# Mutating a nanobody against an Alteromonas antitoxin

The starting design was a 123-residue nanobody modelled against an MbcA/ParS/Xre antitoxin family protein from Alteromonas. Every structure and outcome here is a computed prediction, plausible but never measured. Residues are numbered sequentially along each chain, without an antibody numbering scheme.

Target sequence: MRENHNIITSDGLAIELREFFENDEQLMNEWINTPLPILEGQKPAELFGNVEGREKLMHVLGLMKNGDTA

Starting nanobody: QVQLVESGGGLVQAGGSLRLSCAASESTSRMLSLGWFRQAPGPEREFVATIRRKSGKTYYRNSVKGRFTISRDNAKNTVYLQMNNMKPEDTAVYYCAARVVNLDNGYLLLRYWGQGTQVTVSS

This is the structural model for those sequences.
Amino acid sequence: MRENHNIITSDGLAIELREFFENDEQLMNEWINTPLPILEGQKPAELFGNVEGREKLMHVLGLMKNGDTA
Amino acid sequence: QVQLVESGGGLVQAGGSLRLSCAASESTSRMLSLGWFRQAPGPEREFVATIRRKSGKTYYRNSVKGRFTISRDNAKNTVYLQMNNMKPEDTAVYYCAARVVNLDNGYLLLRYWGQGTQVTVSS
């Protein structure tokens, strides 16, 4: 039974992105403004405004993090 | 495109040491990390160690922690794997790998591979 209802906030997501990109503001800004096929052509920046969008971005970030050791 | 050239492989006695080098042809602002994977006889290439380009944060396979050390020389665009207290199970072809952010077609990350260098640990 999975009853965890943690909500992904804009601040929490921003922290995770900065950690992944290691505070490389230029690279991070380029990434969030790039239309991505995994986001059906949406830019990451467009998904910060609601919980569903942030959940999708956290999933994408999880895929990117898994590649660090896989 | 990033080209990776490994060197330093060879034959070593159990308990001995080897140092692998991987020179990257160029460092791109989009390169996230350089690291090492290995493939023993068998189906799968396994993660060994990686180092993040900007922070220098390192990650290790559990079985090599304390024995292997990954490091980077930024001036030479080179990463090293110092392998100490080597064991027969470390025998494998070792591959350098680079992870690069790809923004052109929305692909998240690409991985480039070197040609591999053989490491053999005899008992």

The nanobody sat across a largely helical surface. In CDR1, Arg30 formed a salt bridge with target Glu30, and Leu32 rested on target Phe20. CDR2 supplied polar contacts, with Arg52, Lys54 and Ser55 engaging target Glu22, Asp24 and Asp68 between them. CDR3 laid hydrophobic side chains against target Leu27, Trp31, Val60 and Met64, while its Arg99 and Arg111 hydrogen-bonded to the backbone of target Gly67. Framework Phe47 and Phe37 covered target Thr69 and Ala70, at the end of the chain.

## 1. V101L

The predicted binding outlook for V101L was neutral. In CDR3, Val101 had touched target Leu27, and the longer leucine also reached Phe21 and Trp31. Elsewhere, binder Lys54 lost its salt bridge with target Asp24, which may have offset the added packing. The starting design remained the best design so far.

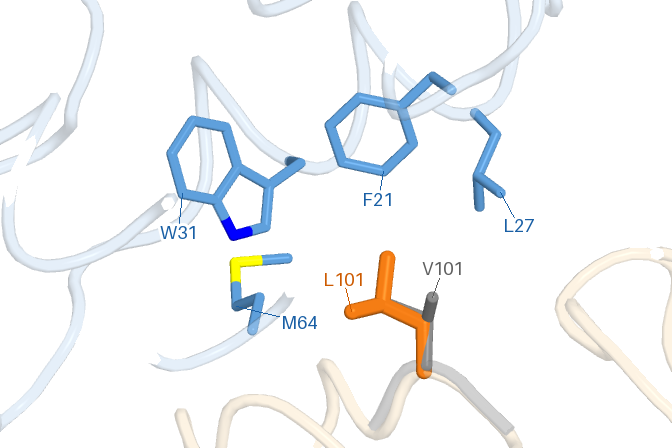
V101L beside target Phe21, Leu27, Trp31 and Met64, with the old side chain in gray, the new one in orange and target residues in blue. Throughout, dashed lines are the polar contacts of just the one model drawn; the discussion ignores those that don't recur across predictions.

## 2. N105K

The N105K substitution was predicted to have little effect on affinity. Asn105, in CDR3, had no consistent partner on the target, and lysine only grazed target Pro37, finding no acid to pair with. Binder Lys54 also stopped packing against target Asp24. The mutation was set aside.

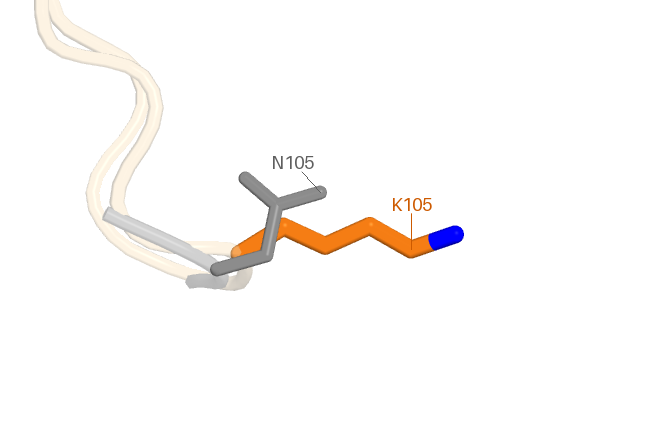
N105K, with no target residue near enough to be drawn.

## 3. N105Q

With N105Q, the binder was expected to bind about as tightly as the best design so far. Glutamine, like lysine, merely brushed target Pro37. Extra length seemed to buy nothing at this edge of the interface, and asparagine stayed.

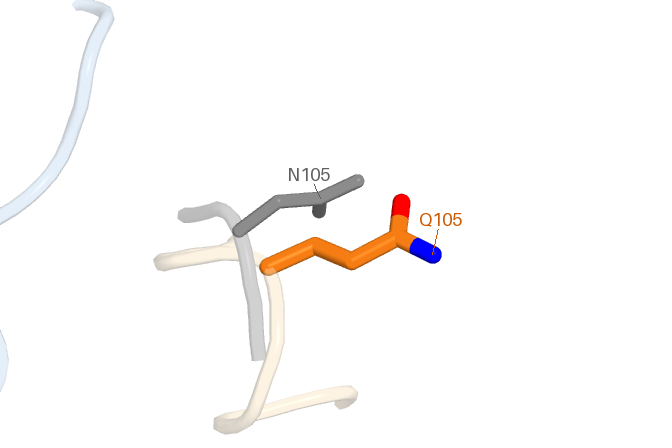
N105Q, with no target residue within drawing range.

## 4. V101L and L108P

Given V101L and L108P, the mutant was expected to surpass the best design so far in binding. Leu101 added target Trp31 to the Leu27 contact that valine had made. Pro108 kept leucine's contact with target Met64 but gave up Val60.

Since V101L alone had been neutral, the gain probably came from the proline or from the pairing. Proline restricts the backbone and may have held CDR3 in a suitable shape. Both mutations were carried forward.

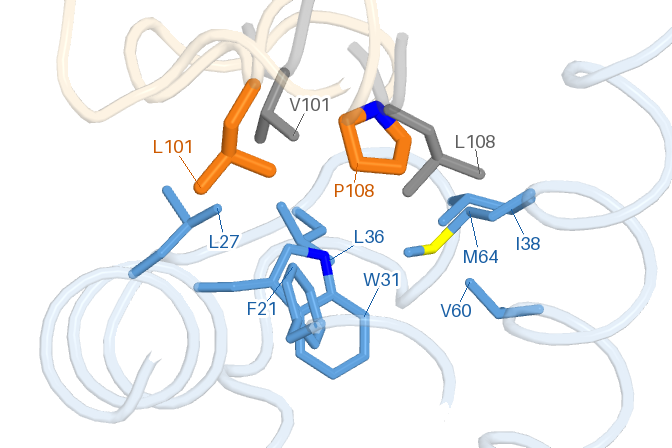
V101L and L108P among target Phe21, Leu27, Trp31, Leu36, Ile38, Val60 and Met64.

## 5. R99V

When it came to R99V, predicted binding got better. In CDR3, Arg99 had formed a salt bridge with target Asp68 and hydrogen bonds to the backbone of Met64 and Gly67, whereas valine simply lay against Asp68.

Other binder residues made new contacts: Ser33 hydrogen-bonded to target Asp68, Tyr107 bonded to the backbone of Leu63, and Leu109 settled against Gly67. Removing the long arginine may have let the loops fit more closely around this helix. Val99 was kept.

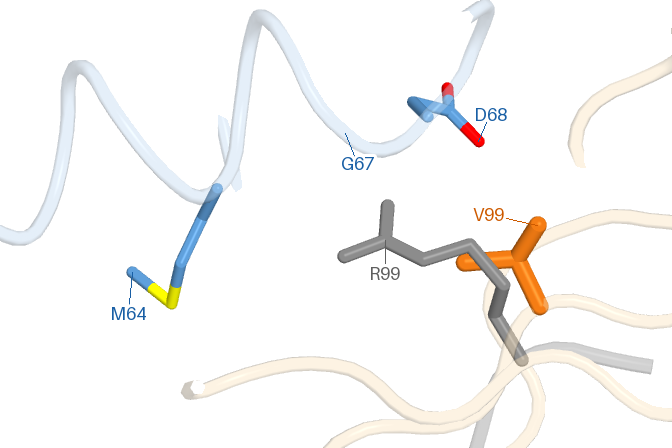
R99V next to target Met64, Gly67 and Asp68.

## 6. S33L and D104Y

It seemed that S33L with D104Y left predicted affinity far lower. Ser33 in CDR1 had hydrogen-bonded to target Asp68, while Asp104 in CDR3 had only skimmed Pro37. The mutant could not be placed reliably on the target. Leucine may have crowded Asp68, but the tyrosine's effect could not be separated out. Neither mutation was retained.

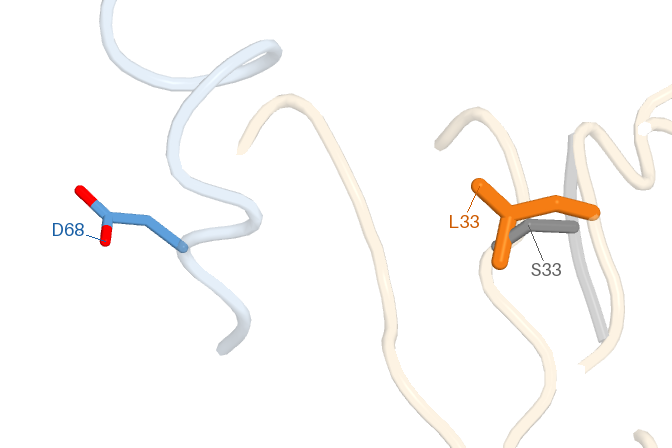
S33L beside target Asp68.

## 7. V99N and R111Y

For V99N with R111Y, the predicted binding outlook was strongly negative. Val99 had rested on target Asp68, and Arg111 had hydrogen-bonded to the backbone of Gly67. No trustworthy binding arrangement emerged, so there were no new contacts to read. Either CDR3 mutation, or their combination, could have been responsible, and the pair was dropped.

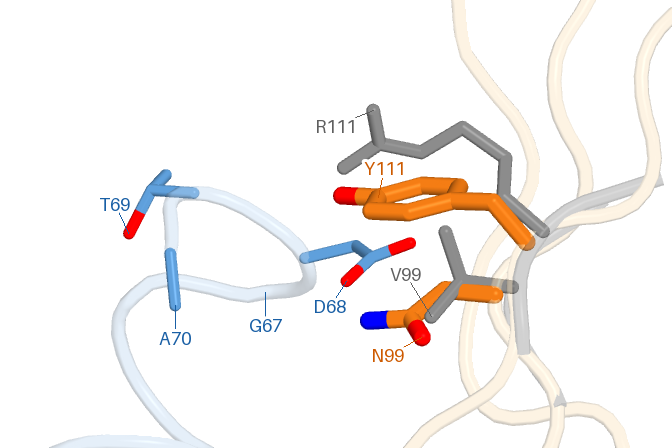
V99N and R111Y near target Gly67, Asp68, Thr69 and Ala70.

## 8. N105S

The N105S substitution enhanced predicted affinity. Asparagine was by now grazing target Pro37, and serine lightly touched both Pro37 and Ile38, too small a difference to explain the gain. A compact side chain may have suited the CDR3 loop itself, which would fit the lack of benefit from lysine and glutamine. This mutant became the best design so far.

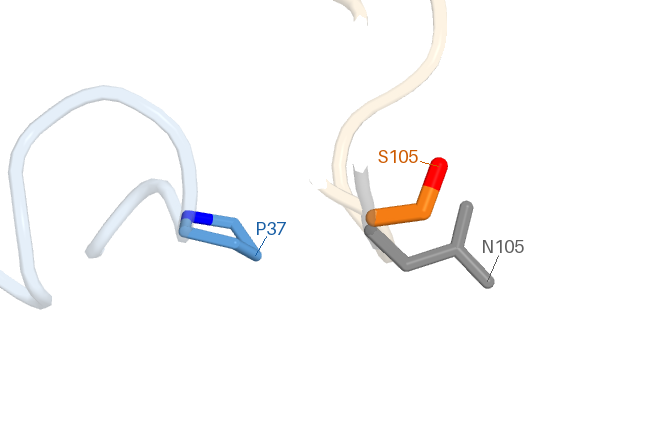
N105S beside target Pro37.

## 9. R30G

With R30G, the binder was expected to bind much less tightly. Its Arg30 had paired with Glu30 on a target helix, while glycine offered only a faint contact with target Leu27. Binder Leu103 also came away from target Leu36. Losing the charge pair, perhaps along with a more flexible CDR1, probably loosened this side of the interface. Arginine was retained.

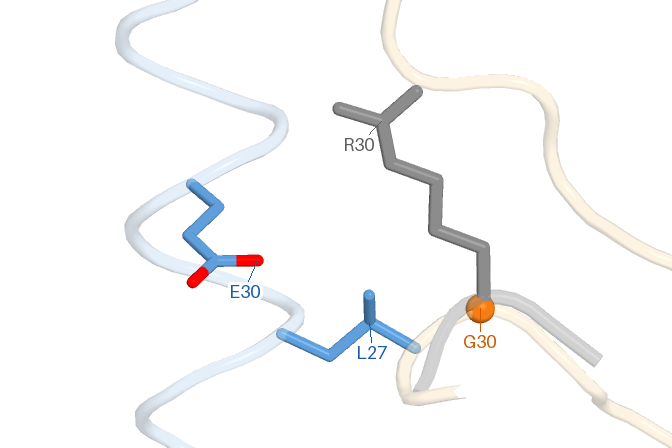
R30G opposite target Leu27 and Glu30.

## 10. L103W

Given L103W, the mutant was expected to fall short of the best design so far in binding. In CDR3, tryptophan lay against the same target residues as leucine had: Glu30, Trp31, Thr34 and Leu36.

Elsewhere, binder Arg30 lost its salt bridge with target Glu30. Target Glu22 lost its packing with binder Lys54 and its hydrogen bond to the Ser55 backbone, although Lys54 gained a salt bridge with target Asp24. In this setting, the larger ring may have nudged the binder away from useful polar contacts. Leucine stayed.

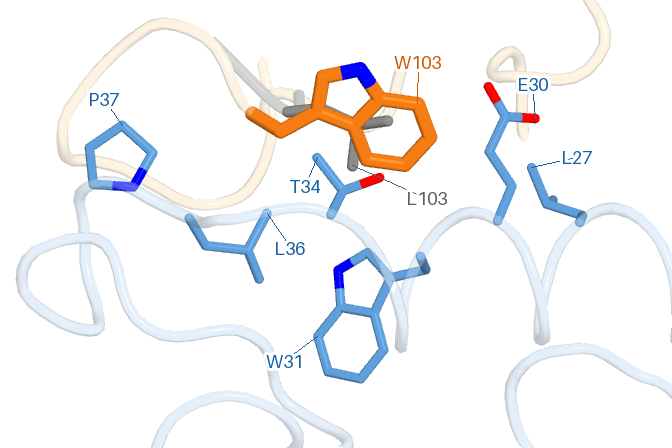
L103W against target Leu27, Glu30, Trp31, Thr34, Leu36 and Pro37.

## 11. R111Q

As for R111Q, predicted binding got much worse. Glutamine preserved arginine's hydrogen bond to the backbone of target Gly67, so the contacts did not explain the decline. That bond alone was apparently not enough to satisfy this position, and the mutation was discarded.

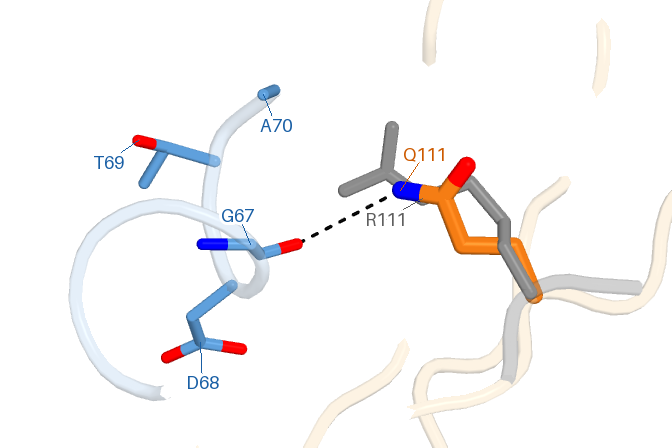
R111Q alongside target Gly67, Asp68, Thr69 and Ala70.

## 12. L32I

It appeared that L32I left predicted affinity about where it was. Both side chains rested on target Phe20, suggesting that this CDR1 position accepted either branching pattern in a hydrophobic residue of that size. Leu32 was left in place.

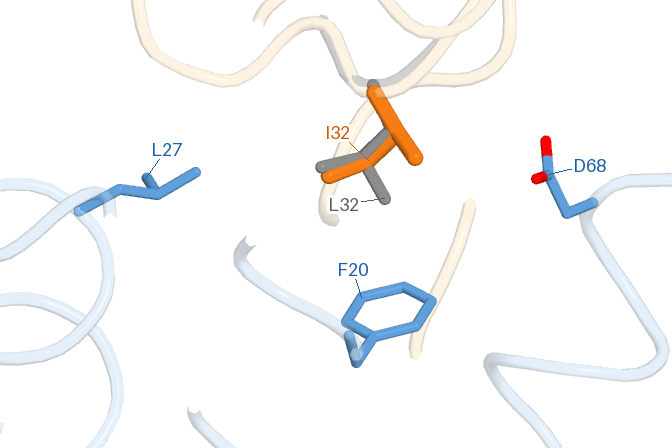
L32I near target Phe20, Leu27 and Asp68.

## 13. S55T, L101S and L109Q

The predicted binding outlook for S55T, L101S and L109Q together was sharply negative. Ser55 had hydrogen-bonded to target Glu22 through both side chain and backbone. Leu101 had covered target Phe21, Leu27 and Trp31, and Leu109 had lain on Met64 and Gly67.

The mutant had no dependable placement. Putting polar side chains against largely hydrophobic surfaces was a plausible cause, though no single mutation could be blamed. None was carried forward.

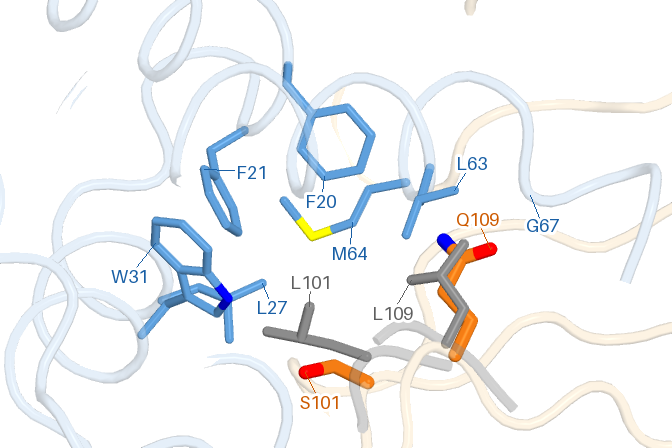
L101S and L109Q, overlaid on the earlier design's pose, with target Phe20, Phe21, Leu27, Trp31, Leu63, Met64 and Gly67.

## 14. R52K

The R52K substitution was predicted to be roughly neutral for affinity. In CDR2, arginine had made a salt bridge with target Glu22 and a hydrogen bond to the Phe20 backbone. Lysine lost these but still lay against Glu22 and paired with Asp68 instead. With acids on either side, either positive residue could apparently find a partner. Arg52 remained.

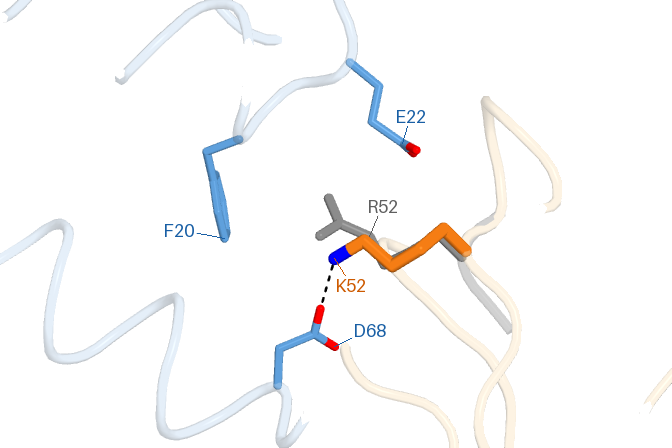
R52K among target Phe20, Glu22 and Asp68.

## 15. S55A and L103T

With S55A and L103T, the binder was expected to bind far more weakly. Alanine removed the hydroxyl that had bonded to target Glu22, while threonine offered less hydrophobic surface than leucine had presented to Glu30, Trp31, Thr34 and Leu36. No convincing complex was obtained, and either loss might have mattered. Both mutations were set aside.

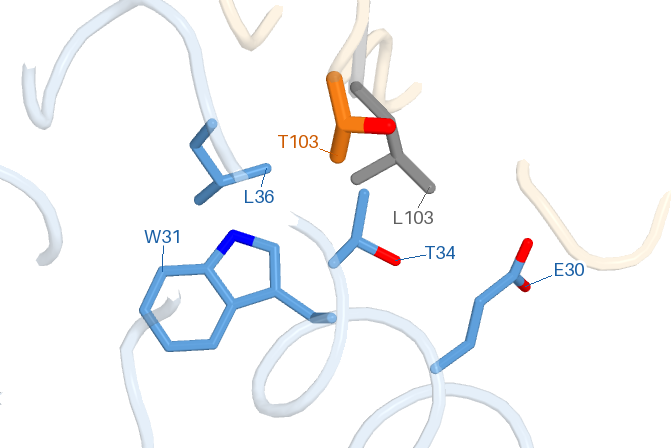
L103T, superimposed on the earlier design's pose, with target Glu30, Trp31, Thr34 and Leu36.

## 16. P108R

Given P108R, the mutant was expected to bind far worse than the best design so far. Pro108 had nestled against target Ile38, Leu63 and Met64, but with arginine the binder found no reliable position. Leucine had also been accommodated here, so the likely problem was a long, charged side chain in a hydrophobic patch, perhaps compounded by lost rigidity. Proline stayed.

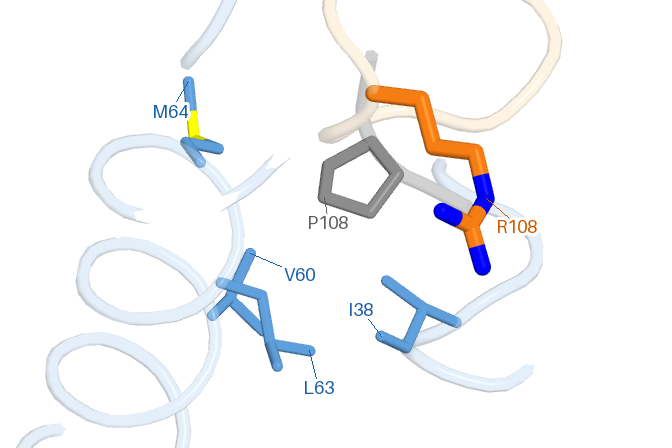
P108R facing target Ile38, Val60, Leu63 and Met64.

## 17. Y107N

When it came to Y107N, predicted binding stayed about the same. By this stage Tyr107 in CDR3 only brushed target Leu63, and asparagine made no lasting contact. The aromatic ring seemed to contribute little, but replacing it brought no advantage, so it remained.

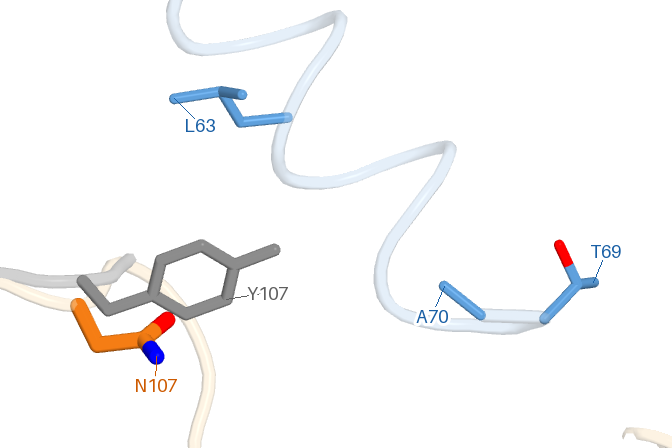
Y107N near target Leu63, Thr69 and Ala70.

## 18. G106W

It seemed that G106W left predicted affinity essentially unchanged. Glycine had skimmed target Pro37 and Ile38, whereas tryptophan lay against Pro37. This edge of CDR3 apparently had room for a large ring but gained little from it. The mutation was not kept.

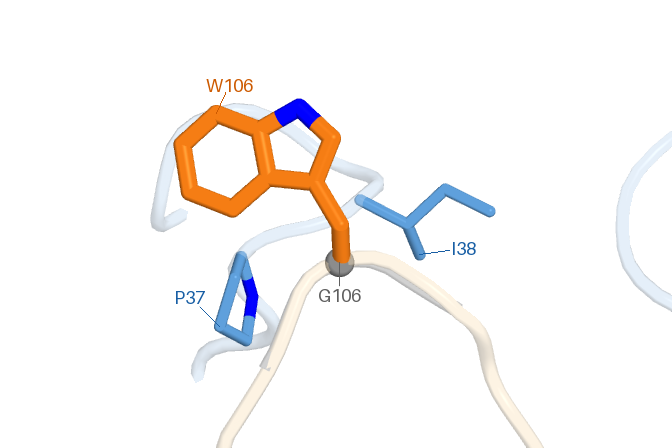
G106W beside target Pro37 and Ile38.

## 19. S33G, L103W and R111Y

For S33G, L103W and R111Y together, the predicted binding outlook was positive. Ser33 no longer had a stable target contact, and neither did glycine. Trp103 retained target Glu30, Trp31 and Leu36, exchanging Thr34 for Leu27. Tyr111 gave up arginine's bond to target Gly67 and instead lay against Ala70, hydrogen-bonding to its backbone.

The neighbours also shifted. Binder Leu32 reached target Gly67, binder Thr50 packed against Asp68 and bonded to its backbone, and binder Leu101 left Phe21, Leu27 and Trp31.

L103W alone had lowered predicted binding, and R111Y had fared badly alongside V99N, so context evidently mattered. Glycine may have made room for a fit that suited the larger rings, but no mutation could be credited individually. All three were kept.

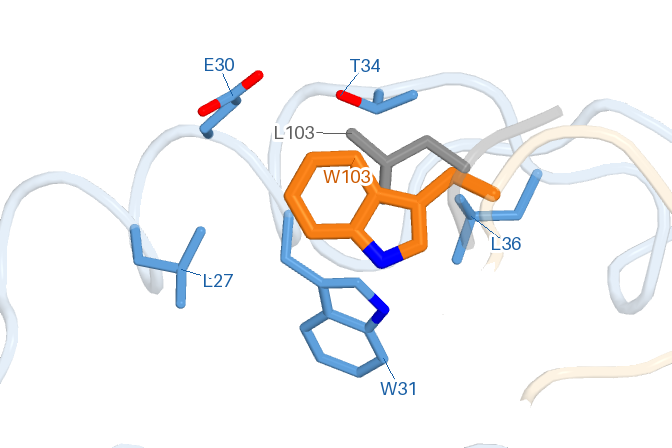
L103W among target Leu27, Glu30, Trp31, Thr34 and Leu36.

## What this target wants from a binder

The last mutant was the best overall, carrying S33G, R99V, V101L, L103W, N105S, L108P and R111Y. It was predicted to bind far better than the starting design, with a confidently modelled interface.

Final nanobody: QVQLVESGGGLVQAGGSLRLSCAASESTSRMLGLGWFRQAPGPEREFVATIRRKSGKTYYRNSVKGRFTISRDNAKNTVYLQMNNMKPEDTAVYYCAAVVLNWDSGYPLLYYWGQGTQVTVSS

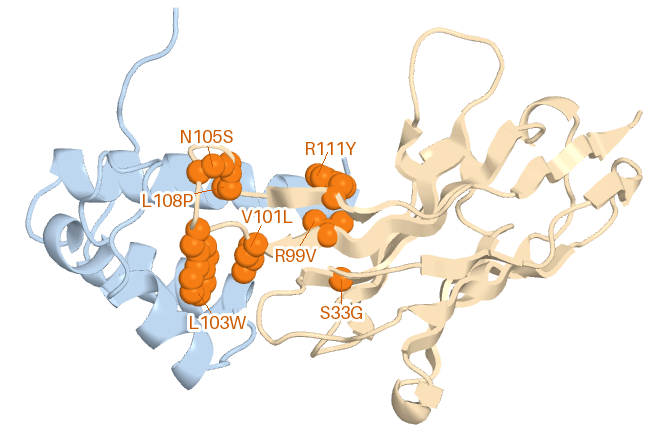
The whole final complex, with the target in pale blue, the binder in pale orange and side chains that differ from the start as orange spheres.

The predictions favor a hydrophobic centre. Binder Leu32 and Leu101 covered target Phe20, while Leu101 and Leu109 met Met64. Position 103 suited a sizeable hydrophobic residue against target Trp31 and Leu36, although tryptophan appeared in an improvement only with accompanying mutations. At 108, proline fitted against target Ile38 and Leu63.

Around that centre, they favor positive and hydrogen-bonding partners for the target's acids: Arg30 for Glu30, Lys54 for Asp24, Ser55 for Glu22, and arginine or lysine at 52 between Glu22 and Asp68. Position 99 was the exception, where compact valine outperformed arginine despite losing a salt bridge. The target's tail was held by binder Thr50 and Tyr59 at Asp68 and by aromatic residues at 37, 47 and 111 over Thr69 and Ala70. Serine was preferred at 105, while the mutations tried at 106 and 107 mattered little.

The predictions argue most clearly against removing the side chain at 30, placing arginine at 108 or using glutamine at 111. More tentatively, because these changes came in combinations, they discourage bulk at 33, loss of the serine at 55, and polar replacements at 99, 101, 103 and 109.